# Side-chain recognition between a minibinder and a serralysin C-terminal domain protein

The target, a peptidase M10 serralysin C-terminal domain-containing protein from Novosphingobium: MTTFDTTVRGTAGNDVLGSTSTSLNQLIRAGAGDDVLRGGKGDDRLVGGAGDDIMSGGKGADQFYFNSADVGAGQTDTDRIVDLNFADGDTIVFDNYGAGFFADKAGLNAFDGGNDAIVSSFAGLKNLVNGSGGAVTAANGGNNLLILTITYDTDHTQIIRISNGWAGFDGSVI

The starting minibinder, 81 residues long: DFDRMDFADAFLRFLDKNKDKDIPLEYPFGKYTAYLSYDDKKKRLSILIENNKTGKVKSKVIQVKDENDAIRIAVEILKQQ

Backbone model:
Amino acid sequence: MTTFDTTVRGTAGNDVLGSTSTSLNQLIRAGAGDDVLRGGKGDDRLVGGAGDDIMSGGKGADQFYFNSADVGAGQTDTDRIVDLNFADGDTIVFDNYGAGFFADKAGLNAFDGGNDAIVSSFAGLKNLVNGSGGAVTAANGGNNLLILTITYDTDHTQIIRISNGWAGFDGSVI
Amino acid sequence: DFDRMDFADAFLRFLDKNKDKDIPLEYPFGKYTAYLSYDDKKKRLSILIENNKTGKVKSKVIQVKDENDAIRIAVEILKQQ
């Protein structure tokens, strides 16, 4: 469990949150709406929430946090991570997807319970995709864009677009 | 025509890397091209949008609260084209 120097909260509207000029470790909780989250220099957690969000962790070890509650029944949420860098200690965190959804997927670490997943490498991400039985798929979006699609609870869809992610994903050996 | 995520990605990179505020970001989208700059000292967002088919130009100079406000307003303006 990481402690943060400050918490930045959005509204239900379309917000741009966070600061690129500070080395503070920020918890950025954007809420509903189509938001832009900017972590800057510190070790940040970026929580886009509901809606189609764009996340930039910047420098430092950042967590890109996704919760199953972010997507409503029959809805598709599409988020983008613009600067994912596992070598800087960045992670993708999946929380609240239900018992067993991530439990049998090799190469994943629990976040804060058995139903959570932390992805810290492209190899781990490839293990998640390959072990998912089709619940998580990866596609080449062109221009080195990696597109992850997570389907759960029958009709909930989370799409995560990872800028500059395809080559790292495609080149991983598992 | 307007892809909010591609534009925001481009504008975030422009703001992060560009130390010379006299050189605008050139962003084509659909039949338009937008030219954007942001002066953080004056808190001023400048947007020029050219309709590439007609050659008509619209421009706005907008006082904003900060860089994040500039990003939000730029997205909203381009989305409305």

The site consists mostly of strand residues, with neighboring loops. Binder helix 1 lies against target D52, I54, R80, V82 and S163 and reaches R38, while helix 2 meets target V16, G18 and R38. All structures and binding changes described here are computed predictions, not experimental observations. Each variant is compared with the parent sequence, the best design up to that point, and mutations always refer to the binder.

## R13→K, K19→R, V57→S and K60→F

Binder R13, in helix 1, hydrogen-bonds to the backbone of target V82. Loop residue K19 and strand residues V57 and K60 make no lasting target contact. The predicted effect on binding is favorable, and all four mutations enter the parent sequence.

K13 only grazes target V82 and N164, R19 sits near the like-charged target R38, and S57 and F60 stay clear. Binder A8 gains contact with target I54, but these contacts do not readily explain the improvement.

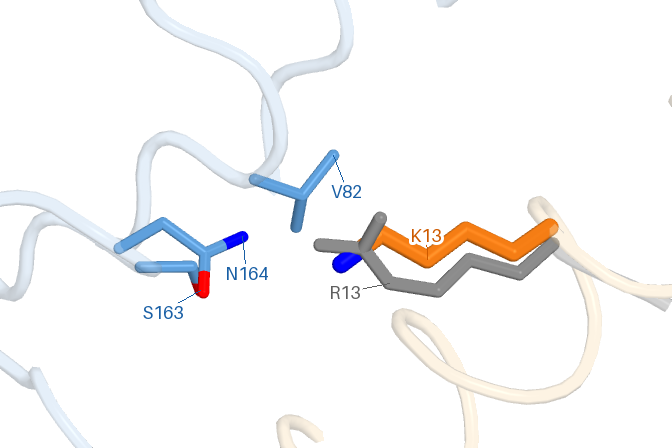
R13→K beside target V82, S163 and N164, with the old side chain gray, the new one orange and target residues blue. Throughout, dashed lines are the polar contacts of just the one model drawn; a bond that most other predictions lack is treated as absent in the text.

## L12→F

Binder L12, in helix 1, rests against target V36 and R38. In silico, the mutation should sharply lower affinity, and leucine stays. The variant cannot be placed reliably on the target. Both side chains are hydrophobic, so the rigid ring probably suits this space less well in size or shape.

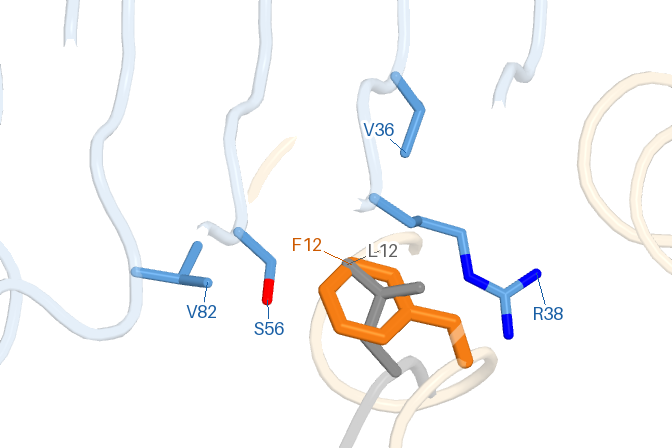
L12→F near target V36, R38, S56 and V82.

## M5→E, D9→V and E67→P

Binder M5 touches target D52, I54, T78, D79 and R80. Binder D9 forms a salt bridge with target R80, touches V82 and hydrogen-bonds to S163, while E67 in helix 2 pairs with target R38. The variant is expected to bind much less tightly and is dropped.

No dependable binding geometry emerges. Removing the carboxylates that face the target arginines may contribute, as may placing an acid near target aspartates or a proline in a helix.

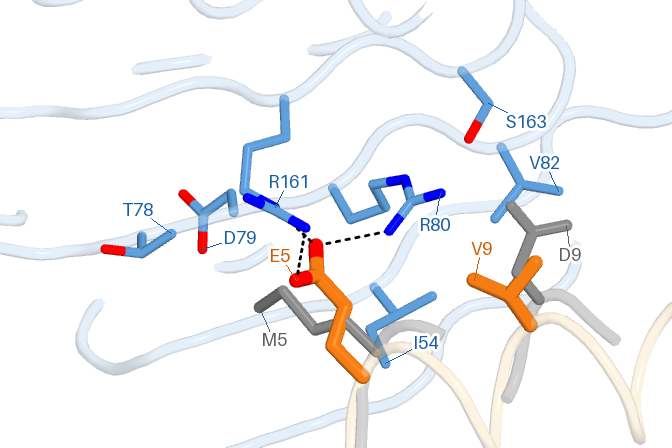
M5→E and D9→V near target I54, R80, V82 and S163.

## R4→M, L12→Q and E67→F

Binder R4 hydrogen-bonds to the backbone of target D52 and touches I54. L12 contacts target V36 and R38, and E67 bridges to R38. The modelled interaction suffers badly, so the parent sequence stands.

The binder's position becomes uncertain. Methionine lacks arginine's hydrogen-bond donors, glutamine makes a nonpolar contact polar, and phenylalanine cannot form a salt bridge; any of these could be responsible.

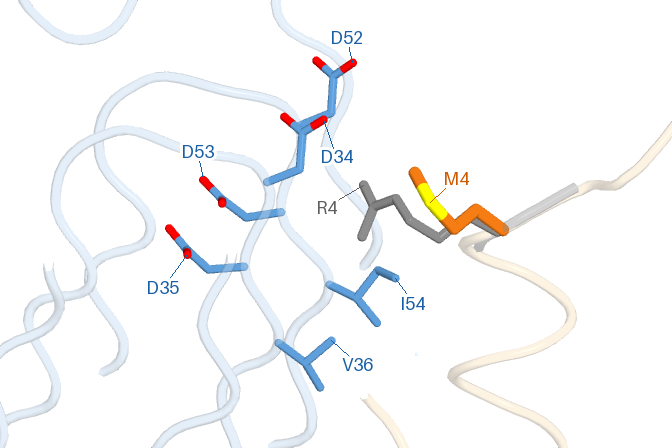
R4→M near target D34, D52 and I54, with the variant superimposed on the parent's pose.

## D9→E

Binder D9 engages target R80 by charge, S163 by a hydrogen bond and V82 by close contact. The computed verdict on binding is favorable, and E9 is carried forward.

Glutamate keeps these interactions, although contacts from binder M5 to target T78 and from A8 to I54 disappear. The extra methylene may let the carboxylate reach the same partners more comfortably.

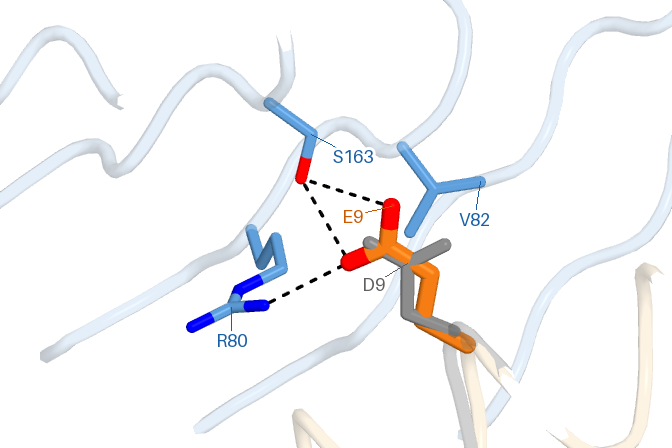
D9→E beside target R80, V82 and S163.

## N68→L

Binder N68, in helix 2, touches target V16 and hydrogen-bonds to R38 and the backbone of G18. Predicted affinity is far lower than that of the parent sequence, which keeps asparagine.

No trustworthy complex results. Leucine is similar in size but has no side-chain hydrogen-bonding groups, which suggests that the amide helps anchor this helix.

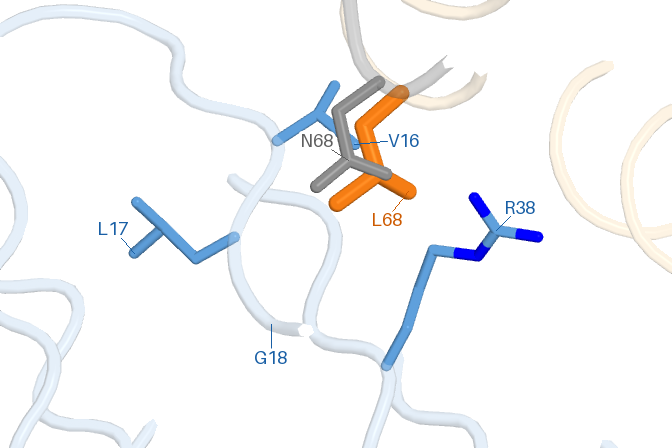
N68→L near target V16, G18 and R38, with the variant overlaid on the parent's pose.

## R4→V, M5→L and E9→S

Binder R4 touches target D34 and bonds to the D52 backbone. M5 lies against target D52, I54, D79 and R80, and E9 engages R80, V82 and S163. The predicted effect is strongly unfavorable, and the mutations are discarded.

The binding arrangement is unresolved. Loss of the E9 charge is a plausible cause, but valine also removes the R4 hydrogen bond, and the effects cannot be separated.

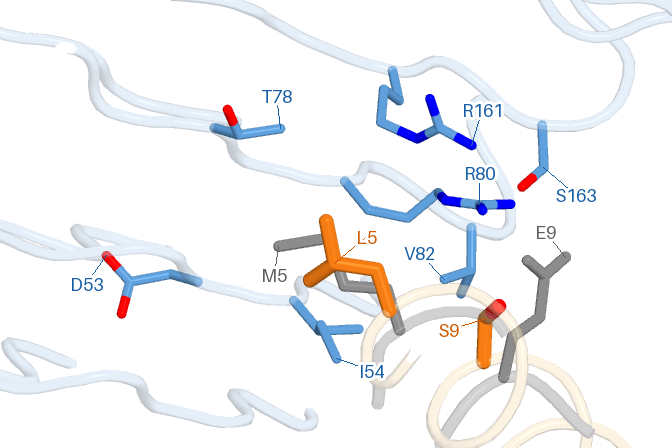
M5→L and E9→S near target I54, R80, V82 and S163.

## M5→S, F11→L and R44→I

Binder M5 contacts target D52, I54, D79 and R80, whereas F11 in helix 1 and R44 in strand 3 have no persistent target partner. In silico, the combination should raise affinity, and it becomes the parent sequence.

S5 still touches target I54 and R80 and now hydrogen-bonds to R80 and R161. Binder D3 gains a salt bridge to target R161, and R4 and A8 settle against I54. A small hydroxyl side chain may suit this arginine-lined spot better than methionine. L11 and I44 remain off the interface, but could contribute through the binder's fold.

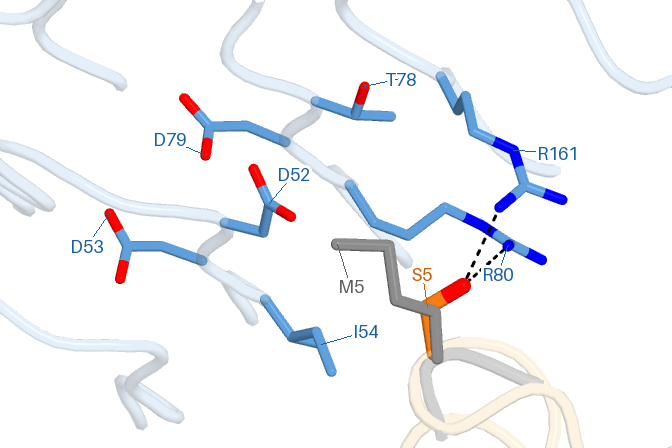
M5→S among target D52, I54, R80 and R161.

## R4→Q, L12→F, L15→N and E76→K

Binder R4 contacts target I54 and the D52 backbone, and L12 leans on R38. L15 in helix 1 has no stable contact, and E76 in helix 2 brushes target N14. The variant is expected to bind far more weakly and is set aside.

Its placement is unreliable. Since L12→F alone gave a similar result in an earlier parent, the ring may be sufficient explanation.

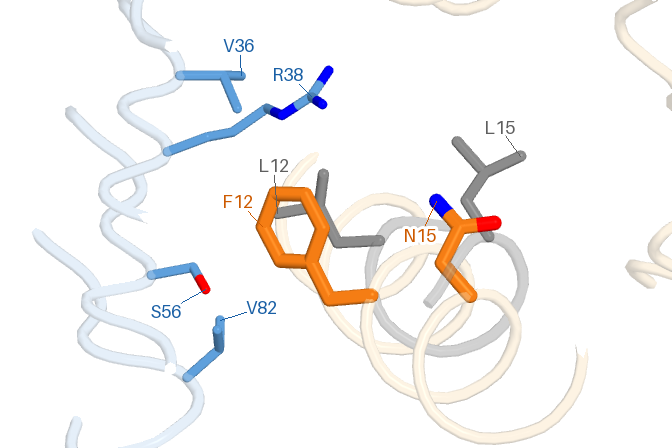
L12→F and L15→N near target V36, R38, S56 and V82.

## R4→K, E9→R and N68→Q

Binder R4 bonds to the target D52 backbone, E9 to R80 and S163, and N68 to R38 and the G18 backbone. The modelled interaction weakens greatly, leaving the parent sequence unchanged.

The binder adopts a different pose, in which none of the new residues holds a target contact. In the original arrangement R9 would face target R80, so repulsion is a likely factor, though the other mutations may also matter.

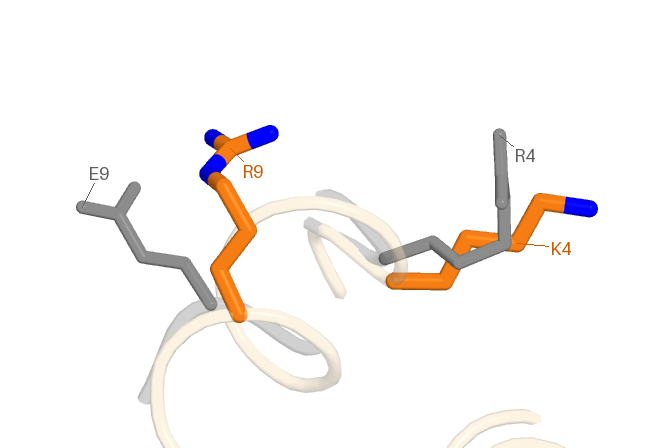
R4→K and E9→R, with the parent binder superimposed on the new pose and no target residue near enough to draw.

## E9→I, L12→M, L15→F and R19→L

Binder E9 engages target R80, V82 and S163, and L12 touches R38. L15 is uninvolved, while R19 hydrogen-bonds to target T20 and lies near R38. The computed verdict is strongly unfavorable, and nothing is retained.

I9 touches target R80 and V82 without the salt bridge or hydrogen bond. M12 contacts target V36 and R38, F15 skims R38, and L19 disengages. Binder D16 gains a salt bridge to target R38, while A8 leaves I54. The new contacts apparently cannot offset the lost ones, of which those at position 9 are the leading suspects.

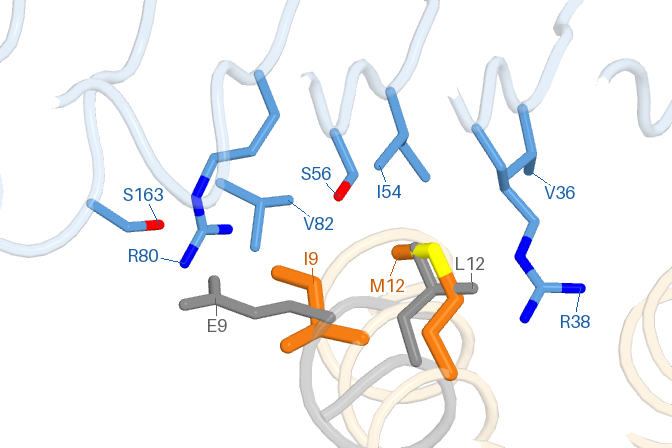
L12→M and E9→I beside target V36, R38, R80, V82 and S163.

## E9→F

Binder E9 pairs with target R80, hydrogen-bonds to S163 and touches V82. Predicted affinity falls far below that of the parent sequence, so glutamate remains.

F9 lies against target V82 and S163 but makes neither polar interaction. This isolated mutation supports the inference that position 9 needs a carboxylate, as does every other nonacidic replacement so far.

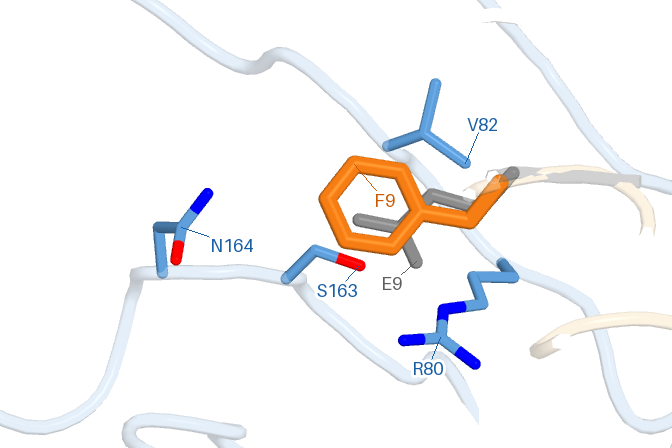
E9→F beside target R80, V82, S163 and N164.

## S5→T, L12→F, E67→T and N68→I

Binder S5 hydrogen-bonds to target R80 and R161. L12, E67 and N68 all meet target R38, with N68 also reaching V16 and G18. The predicted effect is severely unfavorable, and the variant is dropped.

No credible pose is obtained. The variant repeats the ring at position 12 and removes polar partners of target R38, so it says little about threonine at position 5.

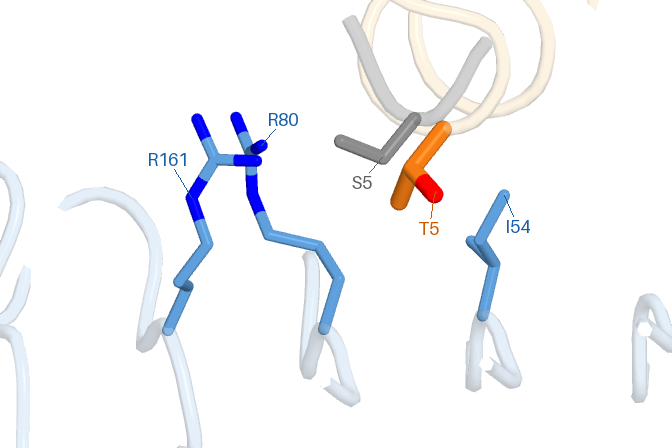
S5→T near target I54, R80 and R161, with the variant placed in the parent's pose.

## V75→I

Binder V75, in helix 2, makes no sustained target contact. In silico, the mutation should raise affinity, and it joins the parent sequence. I75 just reaches target V36. Its added carbon may extend the nonpolar interface, although so light a contact is only a tentative explanation.

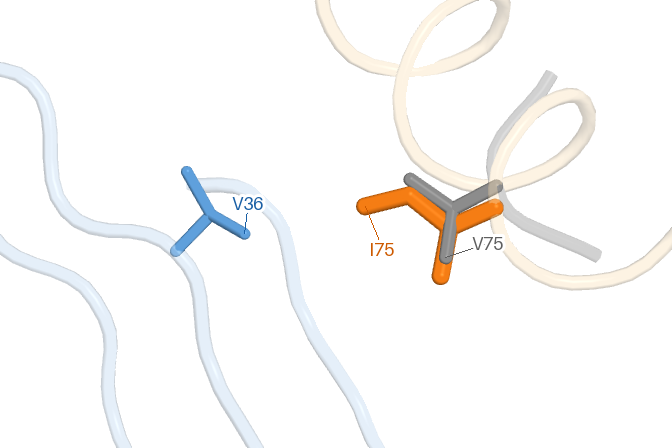
V75→I beside target V36.

## I23→A

Binder I23 lies in a loop and has no regular target partner. The variant is expected to bind about as tightly, and isoleucine stays.

A23 likewise makes no contact. Binder L12 gains contact with target V36, D16 bridges to R38, and R19 moves away from R38, without evident net benefit.

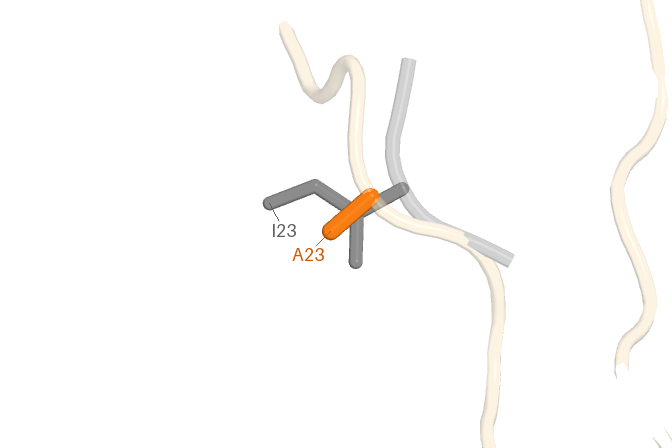
I23→A, with no target residue close enough to be shown.

## E76→G

Binder E76 lightly touches target N14. The modelled interaction is essentially unaffected, and the parent sequence is kept. Glycine loses the contact, suggesting that it contributes little.

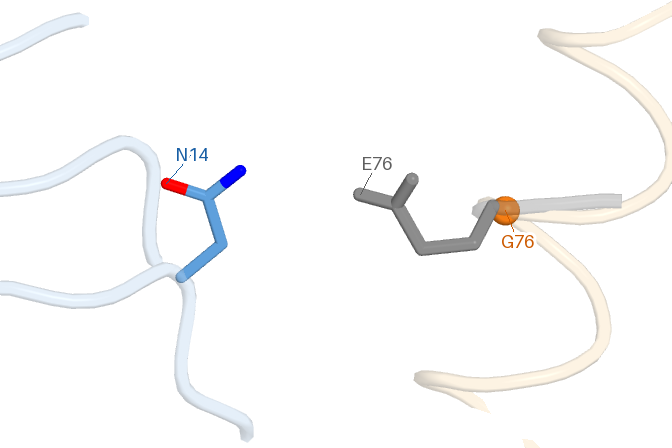
E76→G near target N14.

## E76→D

The parent's E76 again offers only its glancing contact with target N14. The computed verdict is neutral, and glutamate stays. Aspartate keeps the charge but loses the contact; together with the glycine result, this implies that neither matters much here.

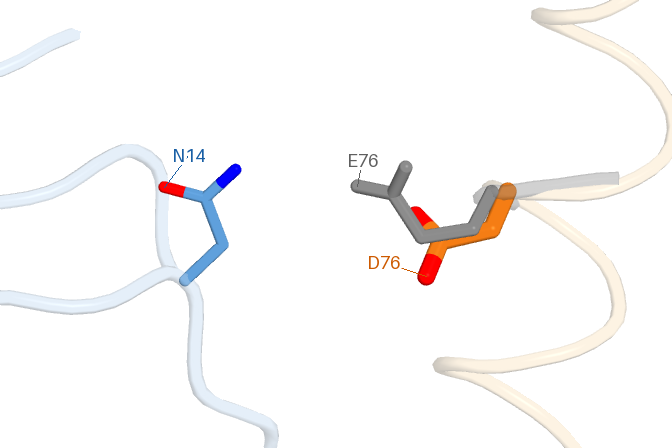
E76→D near target N14.

## The resulting design

The best design is the V75→I variant: DFDRSDFAEALLKFLDKNRDKDIPLEYPFGKYTAYLSYDDKKKILSILIENNKTGKSKSFVIQVKDENDAIRIAIEILKQQ

It carries M5→S, D9→E, F11→L, R13→K, K19→R, R44→I, V57→S, K60→F and V75→I. Its predicted binding is far better than that of the starting design, and its interface is modelled with confidence.

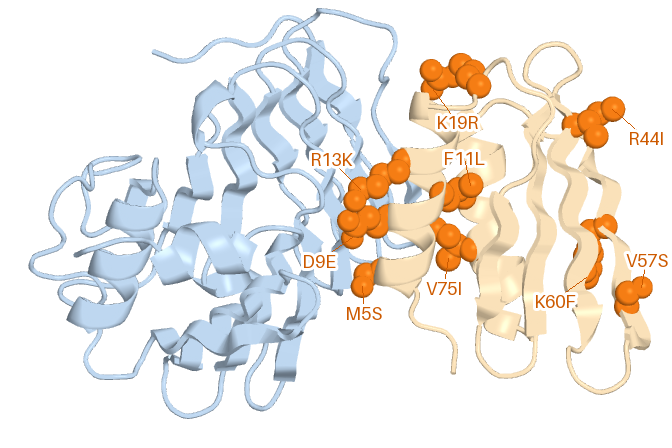
The final complex, with the target pale blue, the binder pale orange and side chains that differ from the start as orange spheres.

## What the target wants from a binder

The predictions favor acidic and small polar side chains facing target R80 and R161. The clearest requirement is a carboxylate at binder position 9, preferably glutamate, reaching target R80 and S163. Binder D3, S5 and D6 complete this network, although serine was introduced only alongside other mutations. Binder R4 bonds to the target D52 backbone and joins A8 against I54, but its role was never tested alone.

Around target R38, the predictions favor leucine at binder position 12 and the hydrogen-bonding amide of N68. Binder E67 supplies a countercharge, while I71 and R72 cover target V16. Isoleucine is preferred to valine at position 75, and positions 23 and 76 tolerate the substitutions tried.

The changes to avoid are loss of the acid at position 9, phenylalanine at 12 and a nonpolar residue at 68. Where a binder side chain hydrogen-bonds or pairs with a target arginine at positions 9 and 68, hydrophobic bulk is predicted to be a poor substitute.